# Reshaping a Minibinder Surface Against a DSBA Oxidoreductase

The target is a DSBA oxidoreductase from Trypanosoma.

Target sequence: MTKQVVVEVISDVTCPWCWVGKRSIEKAASEQDIPLELHWRPFQLYPEMQSPGPRVVDVLGKKFGSEVVRQWMQLPETIPLNRRSTASDLGLQFSLRGDARTFNTYNCHLLLTYFGERQRDYKLQSDLQEVLFRRTHQEGRNLGVLSELVEATKEVGITREEVQSILGDRDLQNFLDDVLRRTRLHPPRGFNGVPHFTFPNGQIISGSQNLCVFAEVLRKNV

Starting binder sequence: GPSNHIDSPEQAAALAELKRLLAEASRILDENDGASPAEKRRALRPTFERILAIYQKLAKKVNLVAFLSPEQRDTLAEAPFLFMFEQ

Structure prediction before any mutation:
Amino acid sequence: MTKQVVVEVISDVTCPWCWVGKRSIEKAASEQDIPLELHWRPFQLYPEMQSPGPRVVDVLGKKFGSEVVRQWMQLPETIPLNRRSTASDLGLQFSLRGDARTFNTYNCHLLLTYFGERQRDYKLQSDLQEVLFRRTHQEGRNLGVLSELVEATKEVGITREEVQSILGDRDLQNFLDDVLRRTRLHPPRGFNGVPHFTFPNGQIISGSQNLCVFAEVLRKNV
Amino acid sequence: GPSNHIDSPEQAAALAELKRLLAEASRILDENDGASPAEKRRALRPTFERILAIYQKLAKKVNLVAFLSPEQRDTLAEAPFLFMFEQ
């Protein structure tokens, strides 16, 4: 029986590097035939963000200058991730030209936490995480609102009634609030933002890394 | 919109400096290939800030991308991507 490598990932839905990281570790595991199980733990980059928040391009425009951002968006759609890979090598397309908006990710984390912590269905949790990343980063959807979450969860077989029950669960809300607070106040060893990967042998990968780094650490955890 | 022509010695000097900074950025990225995004950002930040200053000064007047080689464009895409989505 092949033992799964269980990796804990602290992540936020609006973090593009978290999607890069997910695809990177999954590809590294697949290429080595290593069974991988990801356990997604919540983090909010912007706990006070509204739903909807400002458009991503407008946030970048305030930071760098709107014409600067416009010229940078003319660069090839093959966005380099490092010296050896691009977003398309991971099958990723980011909606940098779309109307993508920031939003509050709390409700996304309620759903992810329910399927992980309460249901122990980490396959469904990861499938949902992929849908949430794609709808956020490729499709520019506002996943802070119920109707968008219902459409996203349909892709993984979750009914509207289930979504409403999960989002209204006060015990789950209290659990999530506690997890978010504990991570902020007492971050794990080596934490330097999301994504943060913790492997069974205690090794840490902080941030998205290239495939060879994930592959090496995965091999040490077989 | 921004011009695809360099119309002054000042603009020409700025473009030359941008190309020099992109070569420096490319070397830094090569030396730090395999490093985390945070480590790359730390190594690259002084160079990136100078690149950004040139862009902020001239982007409304000159389409600077039009004067860059494919390799310079790739370096430009990787560097701002590191800083666009930092925490």
């Amino acid at each position: 029986m092949t033992k799964q490598v269980v990796v804990e990932v602290i992540s936020d839905v609006t973090c593009p590097w978290c999607w890069v990281g997910k695809r990177s570790i999954e590809k590294a595991a697949s290429e080595q035939d290593i069974p991988l199980e990801l356990h997604w733990r919540p983090f909010q980059l912007y706990p006070e963000m509204q739903s909807p928040g400002p458009r991503v391009v407008d946030v970048l425009g305030k930071k760098f200058g709107s014409e600067v951002v416009r010229q940078w968006m003319q660069l090839p759609e093959t966005i380099p991730l490092n010296r050896r890979s691009t977003a398309s090598d991971l099958g990723l397309q980011f909606s940098l030209r779309g109307d993508a908006r920031t939003f509050n990710t709390y409700n996304c984390h309620l759903l992810l936490t329910y399927f992980g912590e309460r249901q122990r269905d980490y396959k469904l949790q990861s499938d949902l995480q992929e849908v949430l990343f794609r709808r956020t980063h490729q499709e520019g959807r506002n996943l802070g609102v119920l109707s968008e979450l219902v459409e996203a969860t349909k892709e993984v077989g979750i009914t509207r009634e289930e979504v409403q029950s999960i989002l209204g669960d006060r015990d789950l809300q209290n659990f999530l609030d506690d997890v978010l607070r504990r991570t902020r106040l007492h971050p794990p060893r080596g934490f330097n933002g999301v994504p943060h990967f913790t492997f069974p042998n205690g090794q840490i990968i902080s941030g998205s890394q290239n495939l060879c780094v994930f592959a090496e650490v995965l091999r040490k955890n077989v | 919109g921004p011009s695809n022509h360099i119309d002054s010695p000042e603009q020409a000097a700025a473009l030359a400096e941008l190309k020099r900074l992109l070569a420096e950025a490319s070397r830094i990225l090569d030396e730090n290939d395999g490093a985390s995004p945070a480590e790359k950002r730390r190594a690259l930040r002084p160079t990136f800030e100078r690149i950004l200053a040139i862009y902020q000064k001239l982007a409304k007047k000159v389409n600077l991308v039009a004067f860059l080689s494919p390799e310079q464009r790739d370096t430009l895409a990787e560097a701002p991507f590191l800083f666009m989505f930092e925490q």

All structures and binding effects described here are computed estimates, and only experiments could confirm them.

## F48M

The first mutant changes F48, in the middle of the binder's helix 2. In the starting design, which is the first current lead, its aromatic ring rests against the target's F64 and W72. Methionine is also hydrophobic, but it is flexible and has no ring.

The mutant ranks worse, so the starting design remains the lead. M48 still touches W72 but loses F64, probably because a slim, flexible chain covers an aromatic pair less fully than a ring does.

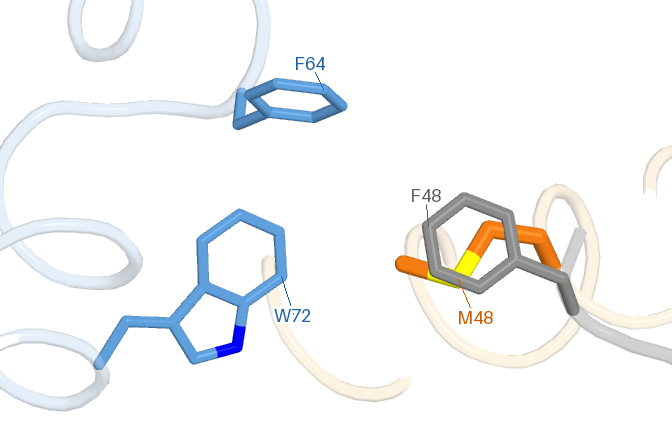
F48M beside the target's F64 and W72, with the old side chain in gray, the new one in orange and the target's residues in blue. In every panel, a dashed line is a polar contact in that particular model; some don't hold up in repeat predictions, and the text doesn't count them.

## L52I

One helical turn further along helix 2, L52 also lies against the target's F64 and W72. The edit to isoleucine keeps the side chain's size and greasiness and changes only where it branches.

Predicted binding is unchanged, and the lead stays as it was. I52 keeps both aromatic neighbors, which fits the close similarity of the two side chains.

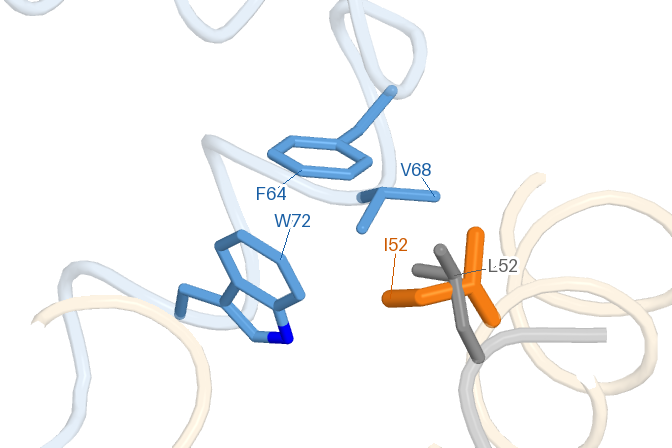
L52I near the target's F64, V68 and W72.

## P37I/F48Y

Two edits arrive together in helix 2. P37, at its start, touches the target's G207 and S208; F48 holds its place on F64 and W72. Isoleucine brings a bulkier aliphatic chain to position 37, while tyrosine keeps the ring at 48 and adds a hydroxyl.

The modelled interaction gets weaker, and the lead is retained. I37 now reaches W17 and S208, but Y48 keeps only F64. The polar hydroxyl may suit this greasy spot poorly, though the pair cannot show which edit does the harm.

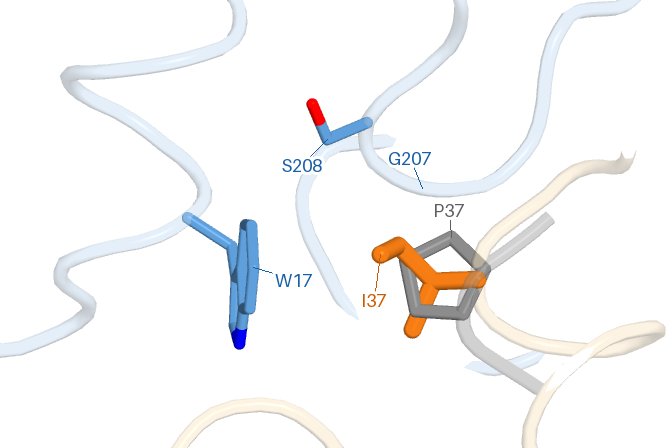
P37I beside the target's W17, G207 and S208.

## V62T/E78Q

V62, in the loop after helix 2, makes a hydrogen bond to the target's Q71 through its backbone. E78, in helix 3, touches N82 and forms a salt bridge with R83. Threonine adds polarity at 62; glutamine removes the negative charge at 78.

Together the edits are predicted to be harmless, and the lead does not change. T62 keeps its hydrogen bond, as expected of one made by the backbone. Q78 loses the salt bridge and rests on P80 instead. The binder's D30 still pairs with R83, which may soften the loss.

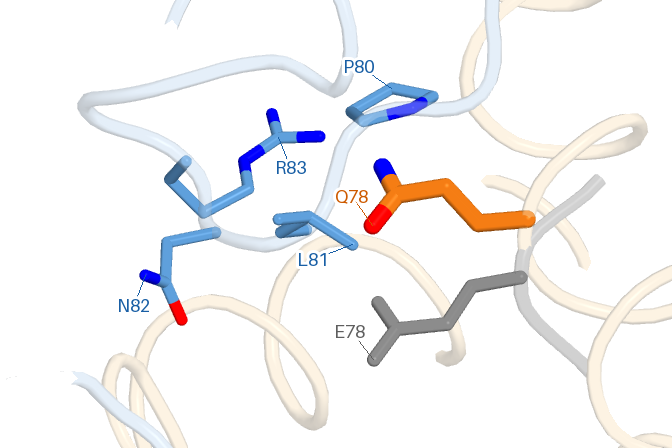
E78Q near the target's P80, L81, N82 and R83.

## L52G

Position 52 is edited again, this time from leucine to glycine. The lead still has L52 against the target's F64 and W72, and glycine has no side chain to put there.

Computed binding goes down sharply, and the lead stands. G52 comes only marginally near V68, and both aromatic contacts are gone. The missing hydrophobic bulk is the likely cause, especially as isoleucine was tolerated at the same position.

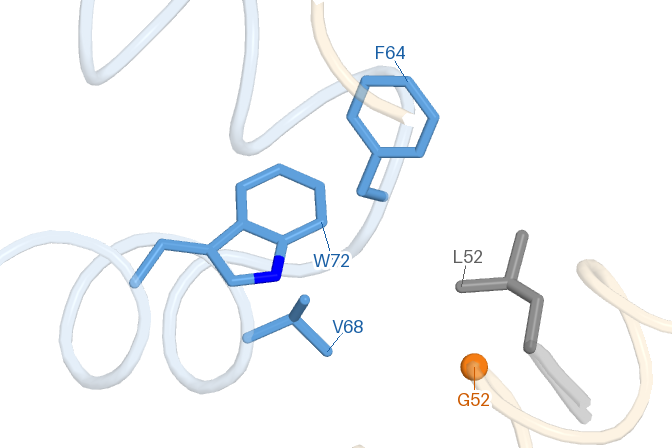
L52G near the target's F64, V68 and W72.

## F81M/F85I

Both edits fall in helix 3, near the binder's C-terminus. F81 touches the target's W17 and I79, and F85 touches P16 and L96. Each aromatic ring gives way to an aliphatic side chain.

The mutant ranks about level with the current lead and does not replace it. M81 keeps both of its partners, while I85 keeps P16 and loses L96. Hydrophobic character seems to be enough here, at least for this pair of edits.

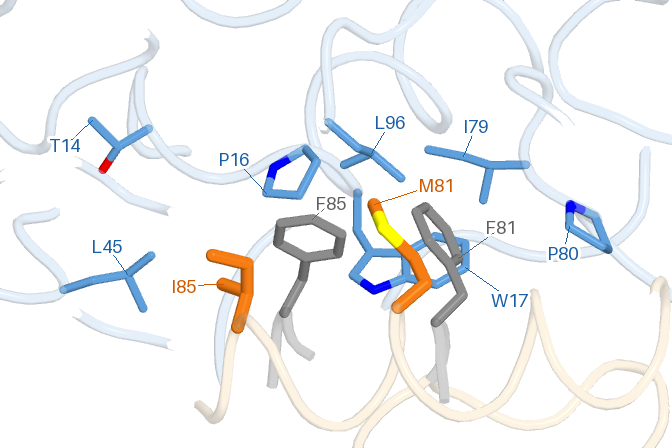
F81M and F85I among the target's T14, P16, W17, L45, I79, P80 and L96.

## E78D/F83G

E78 again starts from its contact with the target's N82 and its salt bridge with R83. F83, also in helix 3, makes a backbone hydrogen bond to K63. Aspartate keeps the charge on a shorter chain, and glycine strips position 83 of its side chain.

This combination is predicted to be harmful, and the lead is kept. D78 makes only marginal contacts and no longer pairs with R83, perhaps because it is too short. G83 loses its hydrogen bond to K63. The two effects cannot be separated.

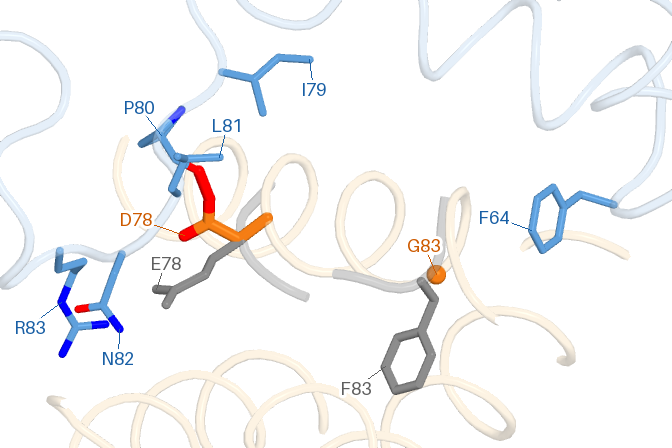
E78D and F83G near the target's F64, I79, P80, L81, N82 and R83.

## D74R/F85W

D74, early in helix 3, has only a marginal contact with the target's P80. F85 sits further along, on P16 and L96. The edits reverse the charge at 74 and put a larger aromatic ring at 85.

Predicted binding is improved, and this mutant becomes the current lead. R74 now rests on P80 and forms hydrogen bonds to the backbone of N82 and R83, while W85 touches P16 but not L96. The long, polar arginine plausibly helps through its new bonds, but the gain belongs to the pair.

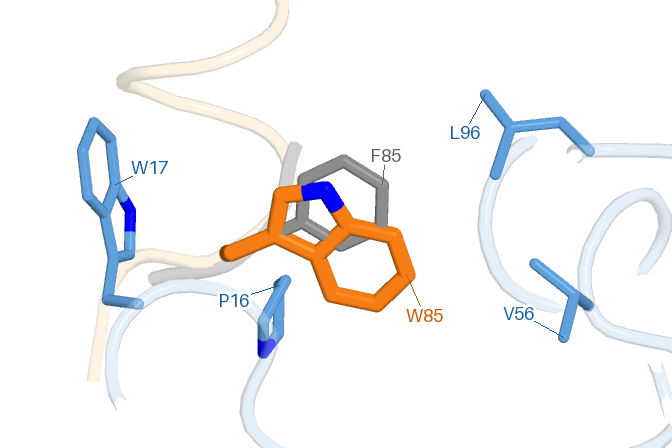
F85W near the target's P16, W17, V56 and L96.

## N63Y

N63, in the loop between helices 2 and 3, forms a hydrogen bond with the target's Q74. Tyrosine can also form hydrogen bonds, but it is much larger.

The mutant ranks worse than the new lead, which remains in place. Y63 keeps the bond to Q74 and adds contact with Q71. Nearby, however, V65 loses its contact with Q71, and Q87 loses a hydrogen bond to the backbone of V194. The bulky ring may disturb its surroundings.

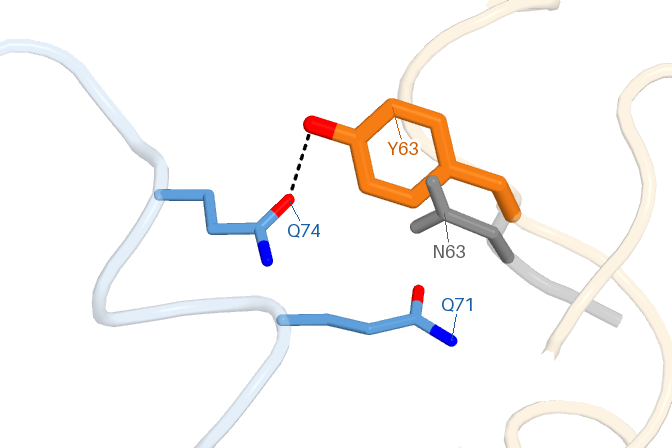
N63Y near the target's Q71 and Q74.

## E71D/A77F

E71, at the start of helix 3, has no steady contact with the target. A77, further along, nestles against L75 and P80. Aspartate shortens the acid at 71, while phenylalanine puts a large ring where there was a single methyl group.

Computed binding goes down, and the lead carries on. F77 touches L75 and T78 but gives up P80, and the binder's L76 loses L75. Crowding by the large ring is a reasonable suspicion, though E71D was not tested alone.

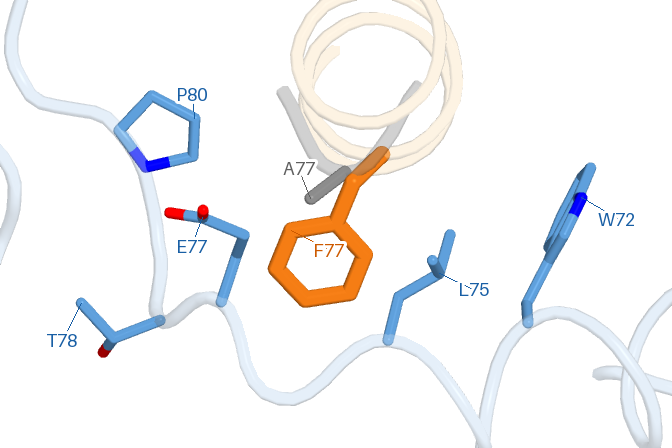
A77F near the target's W72, L75, E77, T78 and P80.

## P80V

The binder's own P80, in helix 3, rests on the target's W72. Valine is similar in size and also hydrophobic, but it lacks proline's ring, which restricts the backbone.

The modelled interaction gets stronger, and the mutant becomes the current lead. V80 holds the same contact with W72, so that contact alone does not explain the gain. New hydrogen bonds appear elsewhere, from S26 to R83, D33 to R84 and G34 to N210. Valine may simply sit more comfortably than proline within a helix.

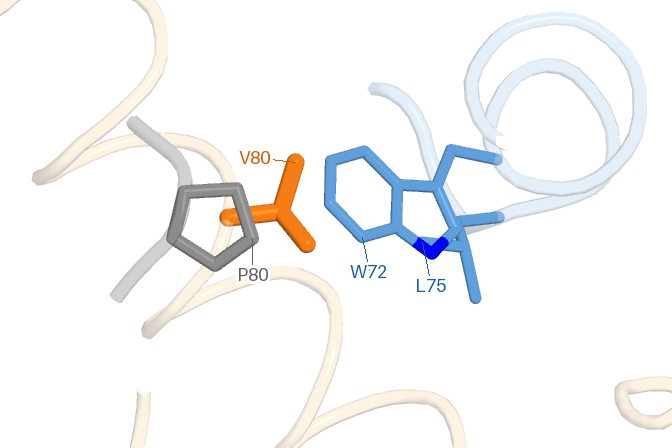
P80V beside the target's W72 and L75.

## R73M

R73, near the start of helix 3, lies against the target's L75. Methionine is also long and flexible but carries no charge.

Swapping them leaves predicted binding about the same, and the lead is not replaced. M73 still touches L75, which suggests that the arginine's charge contributes little here.

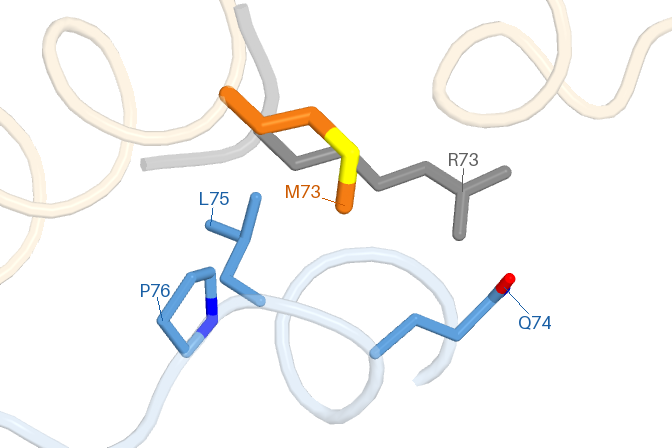
R73M near the target's Q74, L75 and P76.

## F48L

Position 48 returns with another aliphatic residue. In the current lead, F48 still covers the target's F64 and W72; leucine is greasy but smaller, and it has no ring.

The edit is predicted to be harmful, and the lead holds. L48 makes no steady contact with the target at all. Lost size and aromaticity are the likely reasons, in line with the poorer ranking of methionine here.

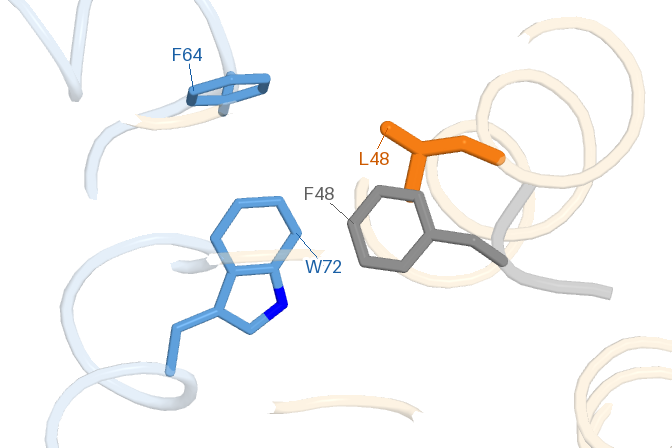
F48L beside the target's F64 and W72.

## K57E/N63S

K57, in helix 2, has no steady contact with the target, and N63 forms its hydrogen bond with Q74. Glutamate reverses the charge at 57, and serine puts a smaller polar group at 63.

The mutant ranks better and becomes the current lead. Its direct contacts do not explain why: E57 still touches nothing steadily, and S63 has only marginal contact with Q71 and Q74. Either edit, or both, could be responsible.

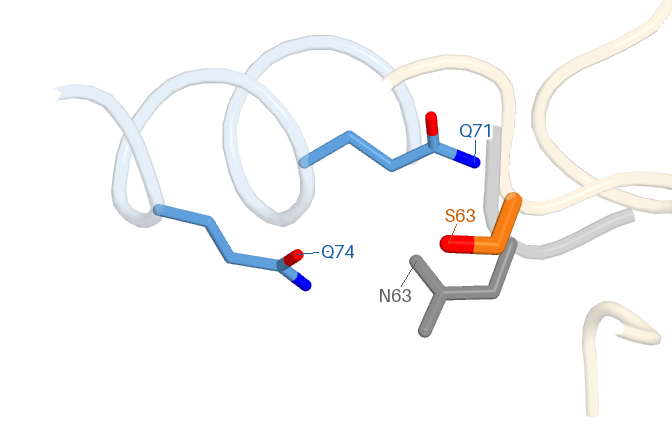
N63S near the target's Q71 and Q74.

## Y55F/Q87R

Y55, in helix 2, lies against the target's V68, Q71 and W72. Q87, the binder's last residue, touches L45. Phenylalanine removes the hydroxyl at 55, and arginine adds length and positive charge at 87.

Predicted binding is reduced, so the lead stays. F55 keeps all three neighbors, while R87 trades L45 for G193. R74 and A77 also lose their contacts with P80. The contacts do not settle which edit is to blame.

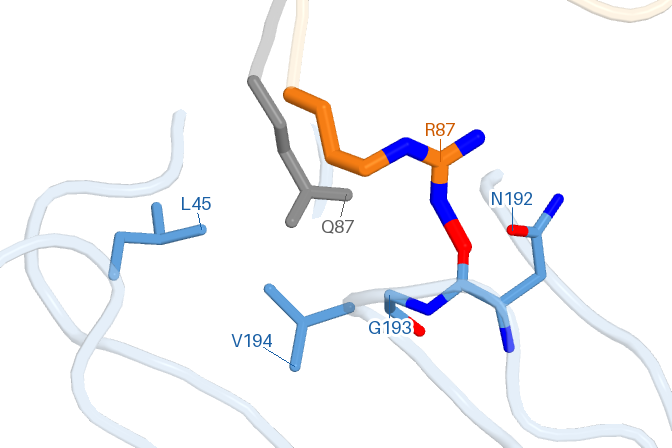
Q87R near the target's L45, N192, G193 and V194.

## L76K

L76, in helix 3, rests on the target's L75. Lysine is longer and carries a positive charge.

The modelled interaction gets weaker, and the lead is unchanged. K76 has only marginal contact with W72 and loses L75. A charged group is probably a poor replacement for a greasy one in this hydrophobic patch.

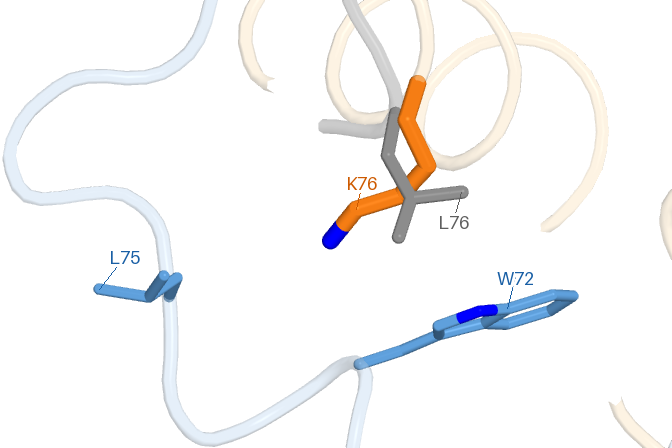
L76K near the target's W72 and L75.

## W85M

W85, which entered the lead along with R74, now touches the target's P16 and V56. Methionine keeps the hydrophobic character but gives up the broad aromatic surface.

The mutant ranks worse, and tryptophan stays in the lead. M85 reaches P16 but not V56, probably because it offers less surface.

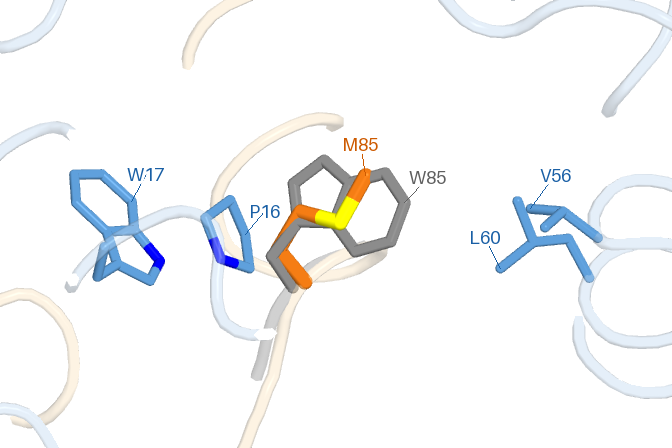
W85M near the target's P16, W17, V56 and L60.

## L29R/V65M

L29, in helix 1, rests on the target's R83, and V65, in the loop before helix 3, has marginal contact with Q71. Arginine brings a positive charge to 29, and methionine a longer greasy chain to 65.

Computed binding goes down, and the lead is not displaced. M65 gains contact with Q71 and L75, but R29 places like charge close to R83, and D33 loses its salt bridge with R84. Repulsion at 29 is a plausible reason, though neither edit was isolated.

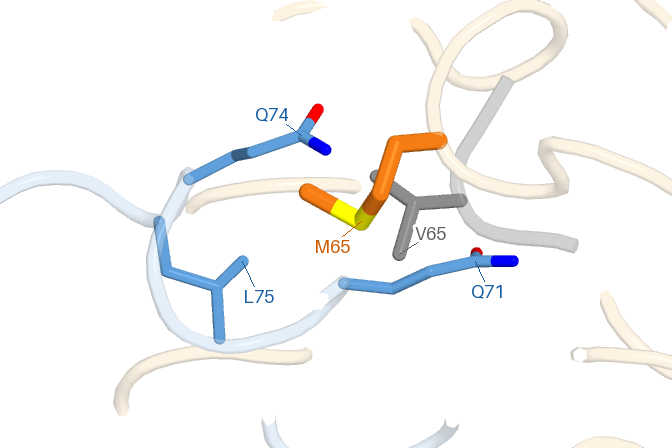
V65M near the target's Q71, Q74 and L75.

## The best design

The overall best is the mutant carrying D74R/F85W/P80V/K57E/N63S, and it is predicted to bind far better than the starting design.

Final binder sequence: GPSNHIDSPEQAAALAELKRLLAEASRILDENDGASPAEKRRALRPTFERILAIYQELAKKVSLVAFLSPEQRRTLAEAVFLFMWEQ

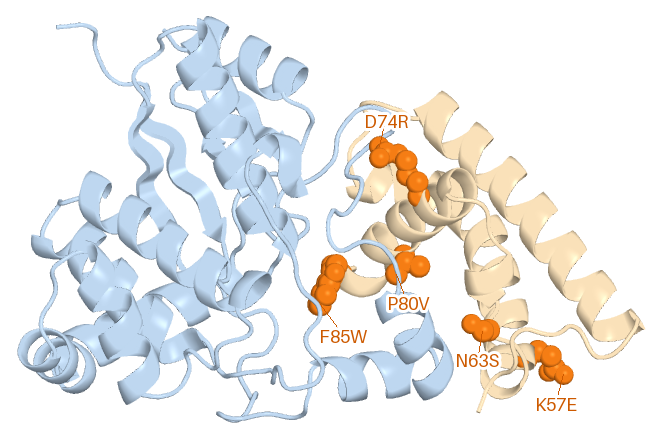
The whole final complex, with the target in pale blue, the binder in pale orange and the side chains that differ from the start as orange spheres.

## What this target wants from a binder

The predictions favor a greasy, partly aromatic face against the target's F64 and W72. Binder position 48 wants phenylalanine: methionine and leucine each rank worse, as does tyrosine alongside P37I. Position 52 needs aliphatic bulk, with leucine and isoleucine equivalent and glycine very costly. Position 76 favors leucine over lysine, and position 80 valine over proline.

Near the target's P16 and V56, tryptophan at 85 outranks methionine. Its advantage over phenylalanine is less certain, because it arrived with D74R.

Around the target's R83 and R84, the acids D30, D33 and E78 offer matching charge. E78 is not strictly required, since glutamine was harmless alongside V62T. Added positive charge facing R83 looks risky, as L29R/V65M suggests, yet R74 sits well nearby, where it can bond to the target's backbone.

The predictions also advise against bulk in tight places. Tyrosine at 63 ranks worse, and phenylalanine at 77 does so alongside E71D. Serine at 63 belongs to a better-ranked pair, but its own share is unknown. Position 73 is more forgiving, accepting arginine or methionine.